User: The target is a putative signal peptide protein from Legionella israelensis.

Target sequence: MIQKNKKRSWLSAFFIMAVLSETNSYAFTQDPDIKIGNRVYTLSQLKKQFKPVKVTVFHNPAYANEKKEYCAFPLNPILSKLLDVDFNQKNSEQVLLVDTLDDYLSQIPIPHFTTKGRAYLAYREVPGTISEKYRTKDGFWSYVTKDGKKVNPGPYYIIWDNSSTYPTGWPYQVVSMSIVNKNP

Starting minibinder: MARFRATLRRDGEEYAQDYLSKSDRPIVHVDARYFDEVIVRNLDTGKRYRLPPDAEHPDTAPAVEI

The predicted pose of the binder on its target:
Amino acid sequence: MIQKNKKRSWLSAFFIMAVLSETNSYAFTQDPDIKIGNRVYTLSQLKKQFKPVKVTVFHNPAYANEKKEYCAFPLNPILSKLLDVDFNQKNSEQVLLVDTLDDYLSQIPIPHFTTKGRAYLAYREVPGTISEKYRTKDGFWSYVTKDGKKVNPGPYYIIWDNSSTYPTGWPYQVVSMSIVNKNP
Amino acid sequence: MARFRATLRRDGEEYAQDYLSKSDRPIVHVDARYFDEVIVRNLDTGKRYRLPPDAEHPDTAPAVEI
């Protein structure tokens, strides 16, 4: 193996590794898991049961003054079908417990899903609406800031269509949702 | 697991949300620059933190106990 052959072999190996790395990263982020109650679902499985919509948000509490557009599922049908939430129950003491990739666990009172606006489970921002300056490596999100660092908000993000009166309950990096009673 | 209360103030309105954390760090999923004030209280210890601690360095500064 002479110096020239090593350089050509390196370029070929680099190209192959770059392609494989890009393909593997794309495959791992295209169909992310989420645990809902005691079952794990992929994005593909959610799309078979629920119809995604596009949602425009003007005041996401993790992005100052920026309009954001999401591909997302209306959350209430998911909570009703997969977690058996009864939105007709008055004075519910149930809480949606939302687990994330970091230490944060959101507790969203179930009554807020009928009193604070409409919530959605986002799985990406709309293609073409993400600023290149803030685009995550997977291409699906704009970075959020946490402790002064840029963080990918995926794989799932709970967003609301009315942040002007409800700037809480917007967990990102969502990987699990379940129902608990706040005060038994 | 630690219990926290975030109090967020913006445009003369105040919002509160209780949440849990797997650590005693006051992590919350908001950008404190979007609010006039964000105070986080650990409900188990009584410790309180301001997020961000300084408008001059909001992107890199950790929460400051107050």

All structures and binding outcomes here are predictions from modeled complexes, not measurements.

The first trial makes the binder mutations S21→K and Y34→S. S21 hydrogen-bonds to the backbone of target D103, while Y34 bonds to the backbone of target H59 and lies against H59, P61 and A64. Is the variant predicted to retain, exceed or fall short of the starting design's binding?

Model: It falls short in the prediction, so the start remains the best design so far. K21 forms a salt bridge with target D103, and S34 bonds to the backbone of target P61, A64 and N65. The backbone bond at position 21 disappears, which may be the cost, but the two mutations can't be judged separately.

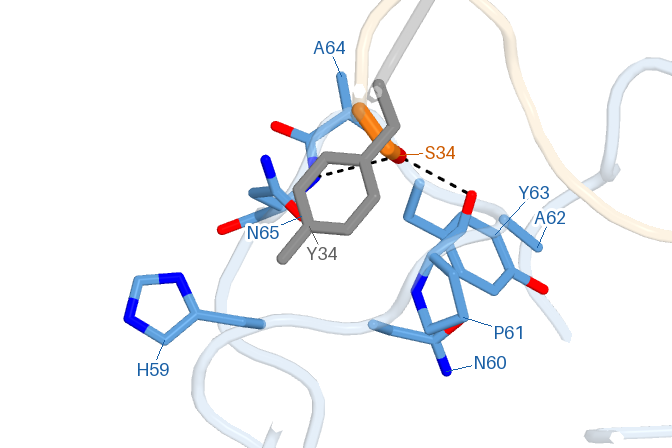
Binder Y34→S beside target H59 through N65, with the old side chain gray, the new one orange and target residues blue. These views use one predicted model apiece and draw its polar contacts as dashes; some don't hold up in repeat predictions, and the text doesn't count them.

User: What is your verdict on K22→R with R33→E: a predicted help, a hindrance or neither? K22 forms a salt bridge with target D99, pairs backbones with D103 and rests against D103 and L105. R33 only grazes target T145.

Model: A hindrance, as modeled. R22 keeps the lysine's contacts and adds a bond to the backbone of target D102, while E33 makes no lasting contact. Binder S23 loses its bond to target D103, so the bulkier arginine may disturb this loop, though either mutation could be responsible.

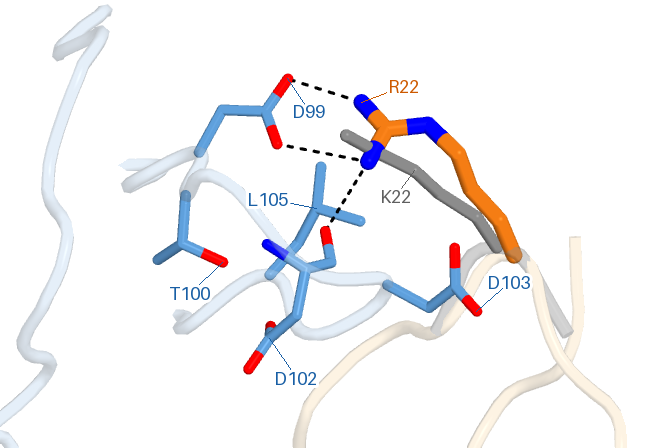
Binder K22→R with target D99, T100, D102, D103 and L105.

User: Q17 touches target T168 and bonds to the backbone of G169, while binder D18 brushes target Q107 and K182. What is the predicted effect of Q17→T with D18→Y on binding?

Model: Negative, and strongly so. The variant has no reliable placement on the target, so there are no new contacts to read and the cause is unclear.

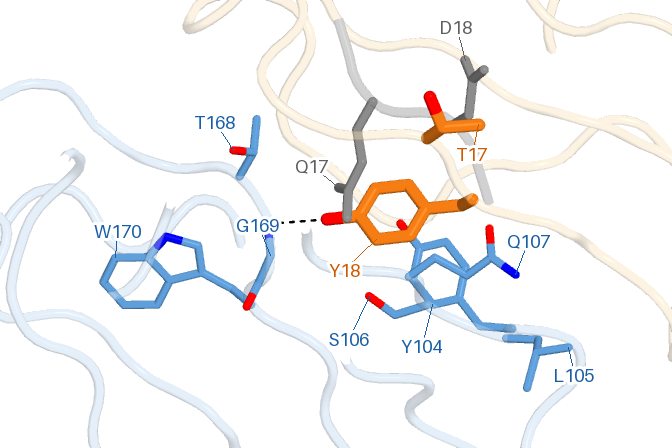
Binder Q17→T and D18→Y near target Y104 through Q107 and T168 through W170.

User: L20 pairs backbones with target L105 and nestles against L105 and Q107. Binder D31 pairs backbones with target P61 and touches A62. Is L20→F with D31→Y predicted to be harmful or helpful?

Model: Very harmful, apparently, with no dependable binding arrangement modeled. Both mutations put aromatic rings where the two backbones meet, so crowding is plausible.

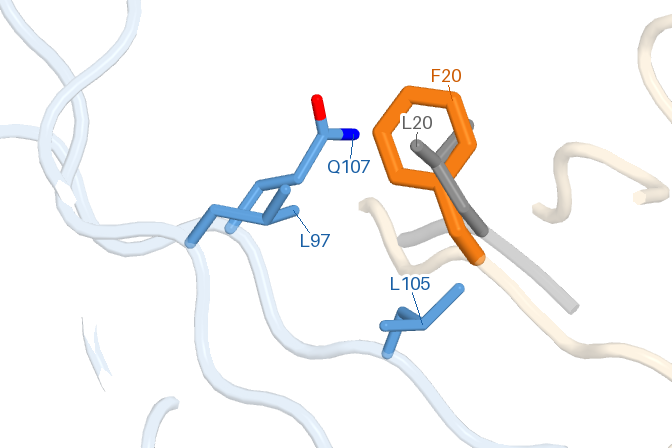
Binder L20→F by target L97, L105 and Q107, with the variant laid onto the earlier design's pose.

User: What is the expected affinity change for Q17→W with D31→P? Again, Q17 meets target T168 and G169, and D31 meets target P61 and A62.

Model: An expected decrease. W17 bonds to target Y104 and leans on P167, while binder Y15 loses its contacts with target T165 and P167. P31 still touches target P61 and A62, but the backbone bond is gone. Proline has no amide hydrogen to donate, which may contribute.

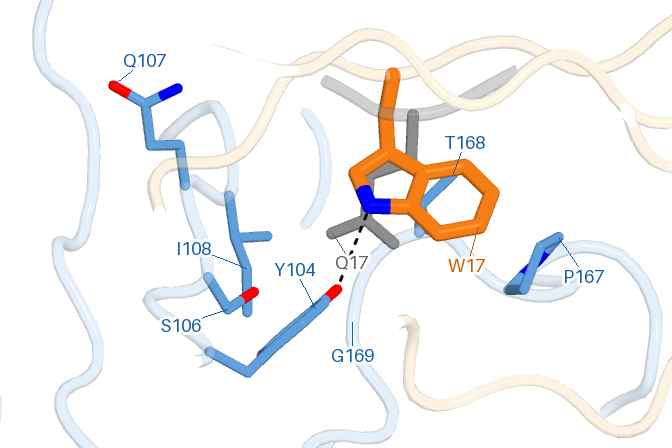
Binder Q17→W among target Y104, S106, P167, T168 and G169.

User: Y19 lies against target Y104, and binder T60 skims target D147. Does Y19→W with T60→V retain, exceed or fall short of the predicted binding of the best design so far?

Model: It is predicted to fall short. W19 still meets target Y104, and V60 only grazes G148. Binder Y34 gains contacts, but V28, H29 and F35 lose theirs with target Y104, T100 and P167, respectively. The larger ring may shift the binder without finding a new partner.

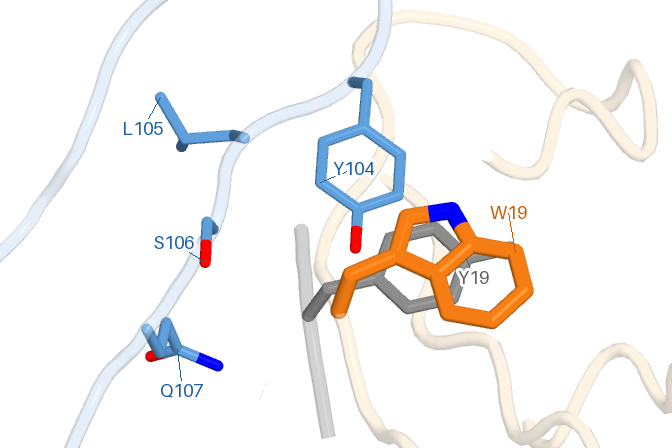
Binder Y19→W beside target Y104 through Q107.

User: S21 bonds to the backbone of target D103, and S23 also bonds to that aspartate. Is S21→K with S23→A a help, a hindrance or neither for predicted binding?

Model: A major hindrance, with no convincing complex predicted. Both hydroxyls that held target D103 are removed. The first trial also has K21 but keeps S23 and suffers less, which suggests S23 matters, although that variant differs at position 34 too.

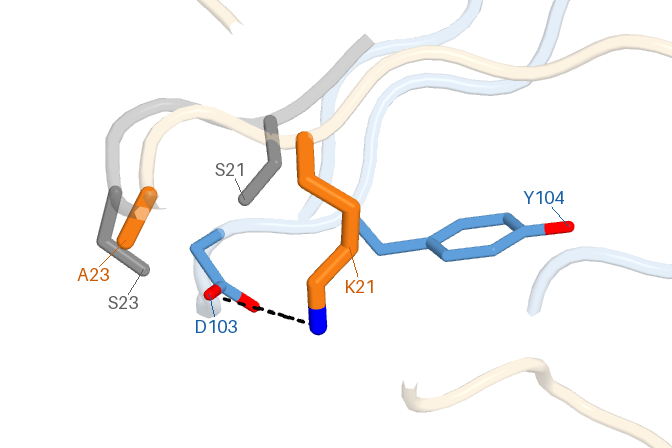
Binder S21→K and S23→A beside target D103 and Y104.

User: R33 has only a glancing contact with target T145. How does R33→P alone affect predicted binding?

Model: Negatively. P33 has no lasting target contact, and binder Y15 loses touch with target T165. Those changes explain little, but proline may constrain the loop carrying binder D31, Y34 and F35.

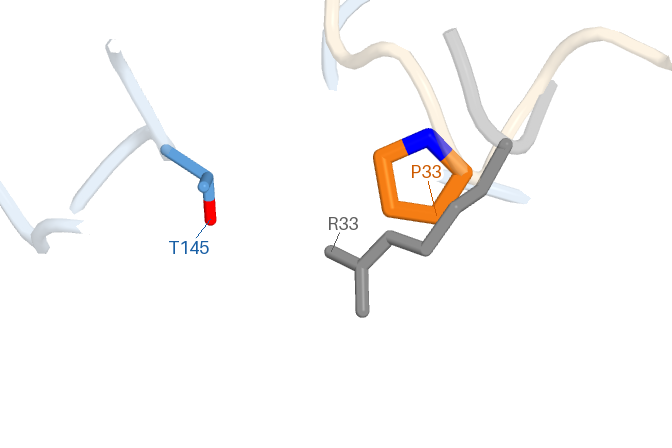
Binder R33→P near target T145.

User: K22 has its salt bridge to target D99 and its contacts with D103 and L105. Is K22→V alone predicted to be harmful or helpful?

Model: Harmful, apparently. V22 stays paired with target D103 but loses the salt bridge and the L105 contact. Lysine likely suits this spot because its long chain lies along the leucine and delivers a charge to the aspartate. Arginine keeps both contacts in a variant that also fares worse, so they may not be the whole story.

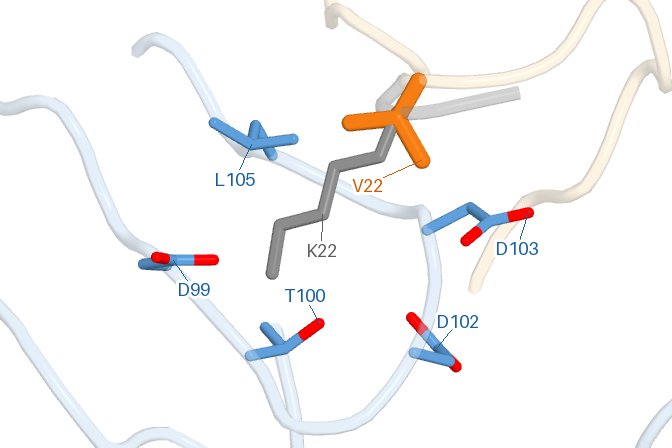
Binder K22→V with target D99, T100, D102, D103 and L105.

User: What affinity change is expected for Y34→S with T60→D? Y34 bonds to the backbone of target H59 and covers H59, P61 and A64, while T60 skims target D147.

Model: An expected increase, and both mutations carry forward into the new best design so far. S34 bonds to the backbone of target P61, A64 and N65, and binder R33 now reaches target A64. D60 only brushes target D147 and G148. A small hydroxyl seems to fit this target loop well. Yet S34 also appears in the unsuccessful first trial, so either K21 outweighs it there or D60 matters here.

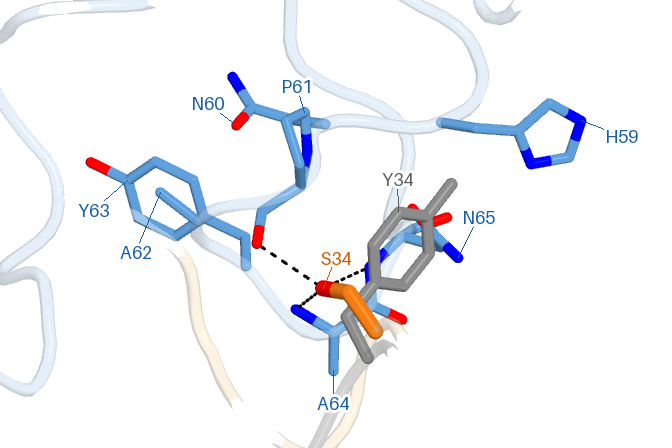
Binder Y34→S along target H59 through N65.

User: H29 sits against target T100, Y104 and Y172, bonding to D102 and the backbone of Y172. Is H29→L predicted to retain, exceed or fall short of the binding of the best design so far?

Model: It falls far short in the prediction. L29 contacts target Y104, K146, P171 and Y172 but cannot make the histidine's hydrogen bonds. Binder S34 also loses its bonds to target N65. This pocket appears to need polar partners as well as filling, and histidine supplies both.

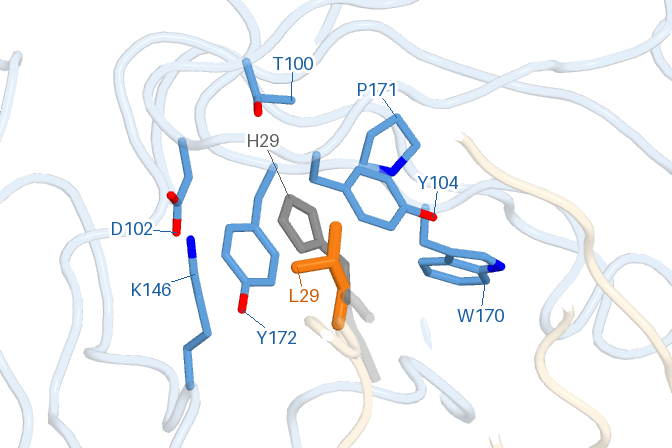
Binder H29→L among target T100, D102, Y104, K146, P171 and Y172.

User: I27 lightly touches target D102, D103, Y104 and K146, and binder S34 bonds to the backbone of target P61, A64 and N65. What is the predicted verdict on I27→V with S34→P: help, hindrance or neither?

Model: A large hindrance, as modeled. V27 remains in light contact, while P34 merely rests against target A64, with the serine's hydrogen bonds gone. Proline lacks both the hydroxyl and the amide hydrogen, making it the likelier cause, though it isn't tested alone.

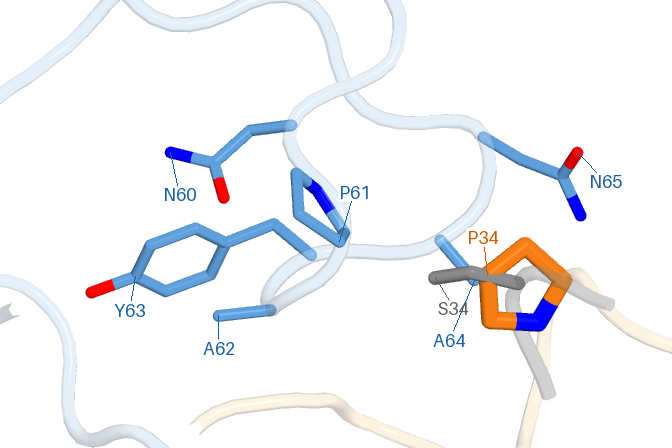
Binder S34→P beside target N60 through N65.

User: In the best design so far, Y15 rests against target Y166 and P167. What is the predicted effect of Y15→W?

Model: Positive, so W15 joins the best design so far. It lies against target T165 and P167 and bonds to the T165 backbone, while binder L8 gains contact with target P167. The indole probably suits this spot by offering a broad face to the proline and an NH to a backbone carbonyl.

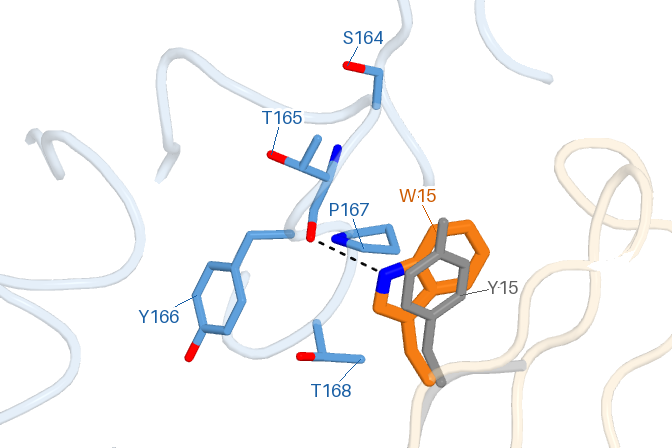
Binder Y15→W against target S164 through T168.

User: M1 touches target L105. Is M1→F predicted to be harmful or helpful?

Model: Very harmful, apparently. No trustworthy complex emerges, so contacts can't explain it. A rigid ring may not fit beside target L105 as flexible methionine does.

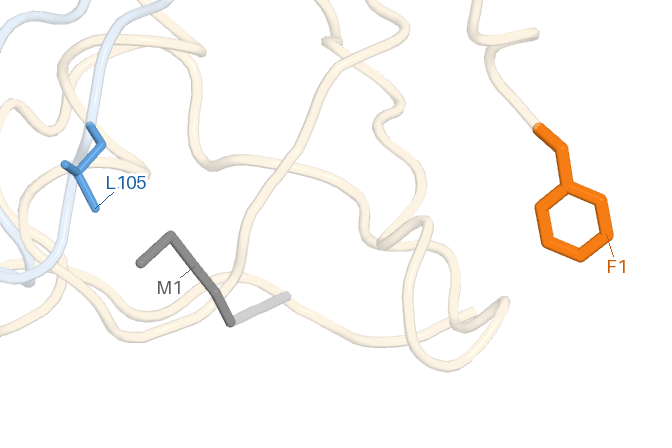
Binder M1→F near target L105, with the variant laid onto the earlier design's pose.

User: Q17 now bonds to target Y104 and the backbone of G169, and touches T168. Binder A63 has no lasting target contact. What is the expected affinity change for Q17→D with A63→P?

Model: An expected increase, and both mutations enter the best design so far. D17 keeps the target Y104 bond and T168 contact but drops G169, while P63 grazes target D147. Binder I27 also settles against target D102. A carboxylate may accept the tyrosine's hydrogen bond better, or proline may steady its own loop, and the pair doesn't reveal which.

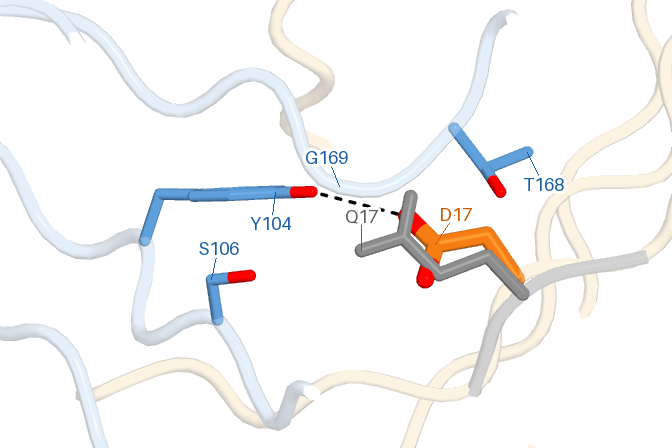
Binder Q17→D with target Y104, S106, T168 and G169.

User: H57 makes no lasting contact with the target. Does H57→F retain, exceed or fall short of the predicted binding of the best design so far?

Model: It is predicted to fall short, even though F57 reaches a new patch of target Y134, Y143, V144, T145 and K150. Binder I27 loses contact with target D102 and K146, so engaging that patch may pull the binder out of a better fit.

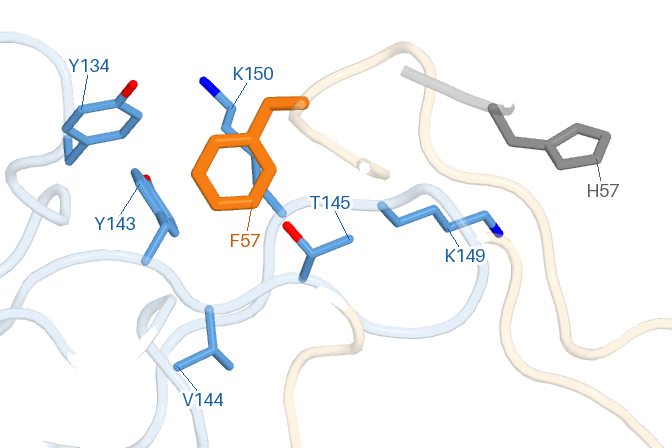
Binder H57→F near target Y134, Y143, V144, T145 and K150, with the old binder laid onto the new pose.

User: R10 bonds to target N65 and the backbone of S163 and S164. Binder I27 sits against target D102, Y104 and K146. Is R10→I with I27→T a predicted help, a hindrance or neither?

Model: A hindrance, as modeled. I10 only brushes target N65, and T27 trades the isoleucine's contacts for a bond to target D103. Binder W15 also loses its hold on target T165 and P167. Losing the arginine's long reach and hydrogen-bond donors could matter, as could losing nonpolar bulk at 27.

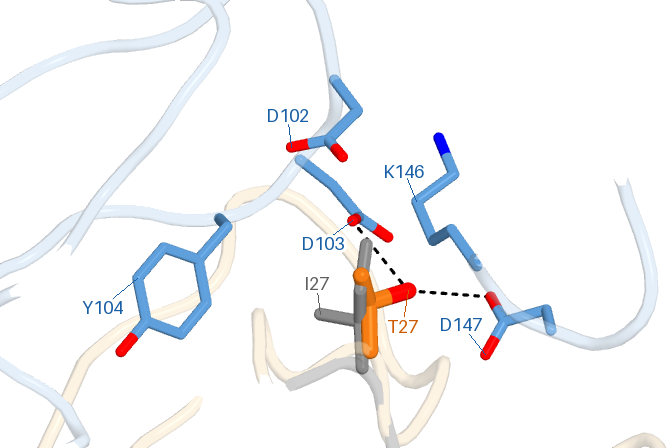
Binder I27→T among target D102, D103, Y104, K146 and D147.

User: R25 forms a salt bridge with target D147, and H57 has no lasting target partner. What is the predicted effect of R25→K with H57→F?

Model: Negative. K25 keeps the charge but loses the bridge, perhaps for lack of reach, and F57 again finds the patch around target Y143. Binder D17 gains bonds to target T168 but loses its bond to Y104. Since F57 is unfavorable alone, the lysine's share is unclear.

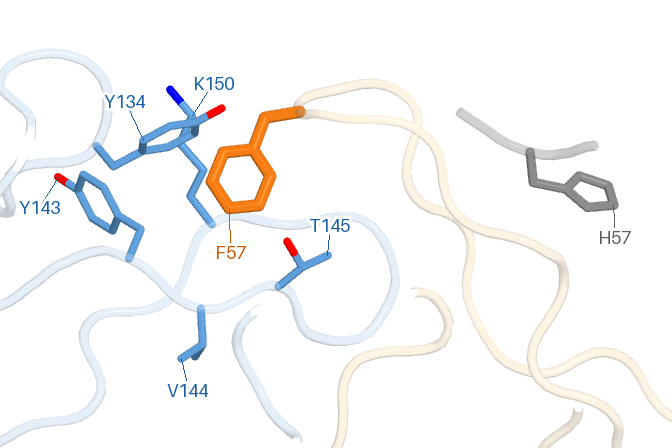
Binder H57→F by target Y134, Y143, V144, T145 and K150, with the old binder laid onto the new pose.

User: Which design is best overall?

Model: The one carrying Y15→W, Q17→D, Y34→S, T60→D and A63→P. It is predicted to bind far better than the start, with a confidently modeled interface.

Its sequence: MARFRATLRRDGEEWADDYLSKSDRPIVHVDARSFDEVIVRNLDTGKRYRLPPDAEHPDDAPPVEI

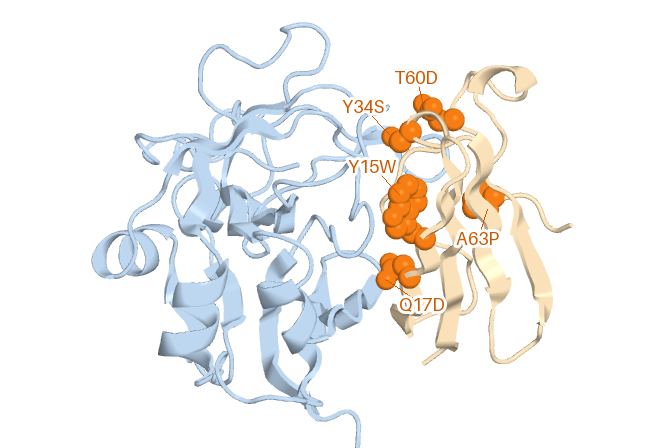
The whole final complex, with the target pale blue, the binder pale orange and side chains that differ from the start as orange spheres.

User: What does this target want from a binder?

Model: The predictions favor a binder whose strand and following loop pair backbones with target L105 and D103 through L20 and K22. Around them, they favor flexible M1 beside target L105, lysine at 22 for target D99, and serines at 21 and 23 for target D103. Binder H29 supplies a polar ring for the pocket at target D102, Y104 and Y172, with Y19 and I27 also against target Y104.

Tryptophan at 15 is favored over target T165 and P167, and is the only gain traced to a single mutation. Serine at 34 along the target's P61 to N65 backbone and aspartate at 17 by target Y104 are favored in combination with D60 and P63, respectively. The best design also keeps long, charged R10 for target N65, S163 and S164, and R25 for target D147.

The predictions disfavor phenylalanine at 1 or 57, valine at 22, leucine at 29 and proline at 33. Paired mutations also caution against proline at 31 or 34 and larger aromatics at 19, 20 or 31. Overall, they favor preserving the hydrogen bonds to the target's backbone and aspartates over simply adding nonpolar contact.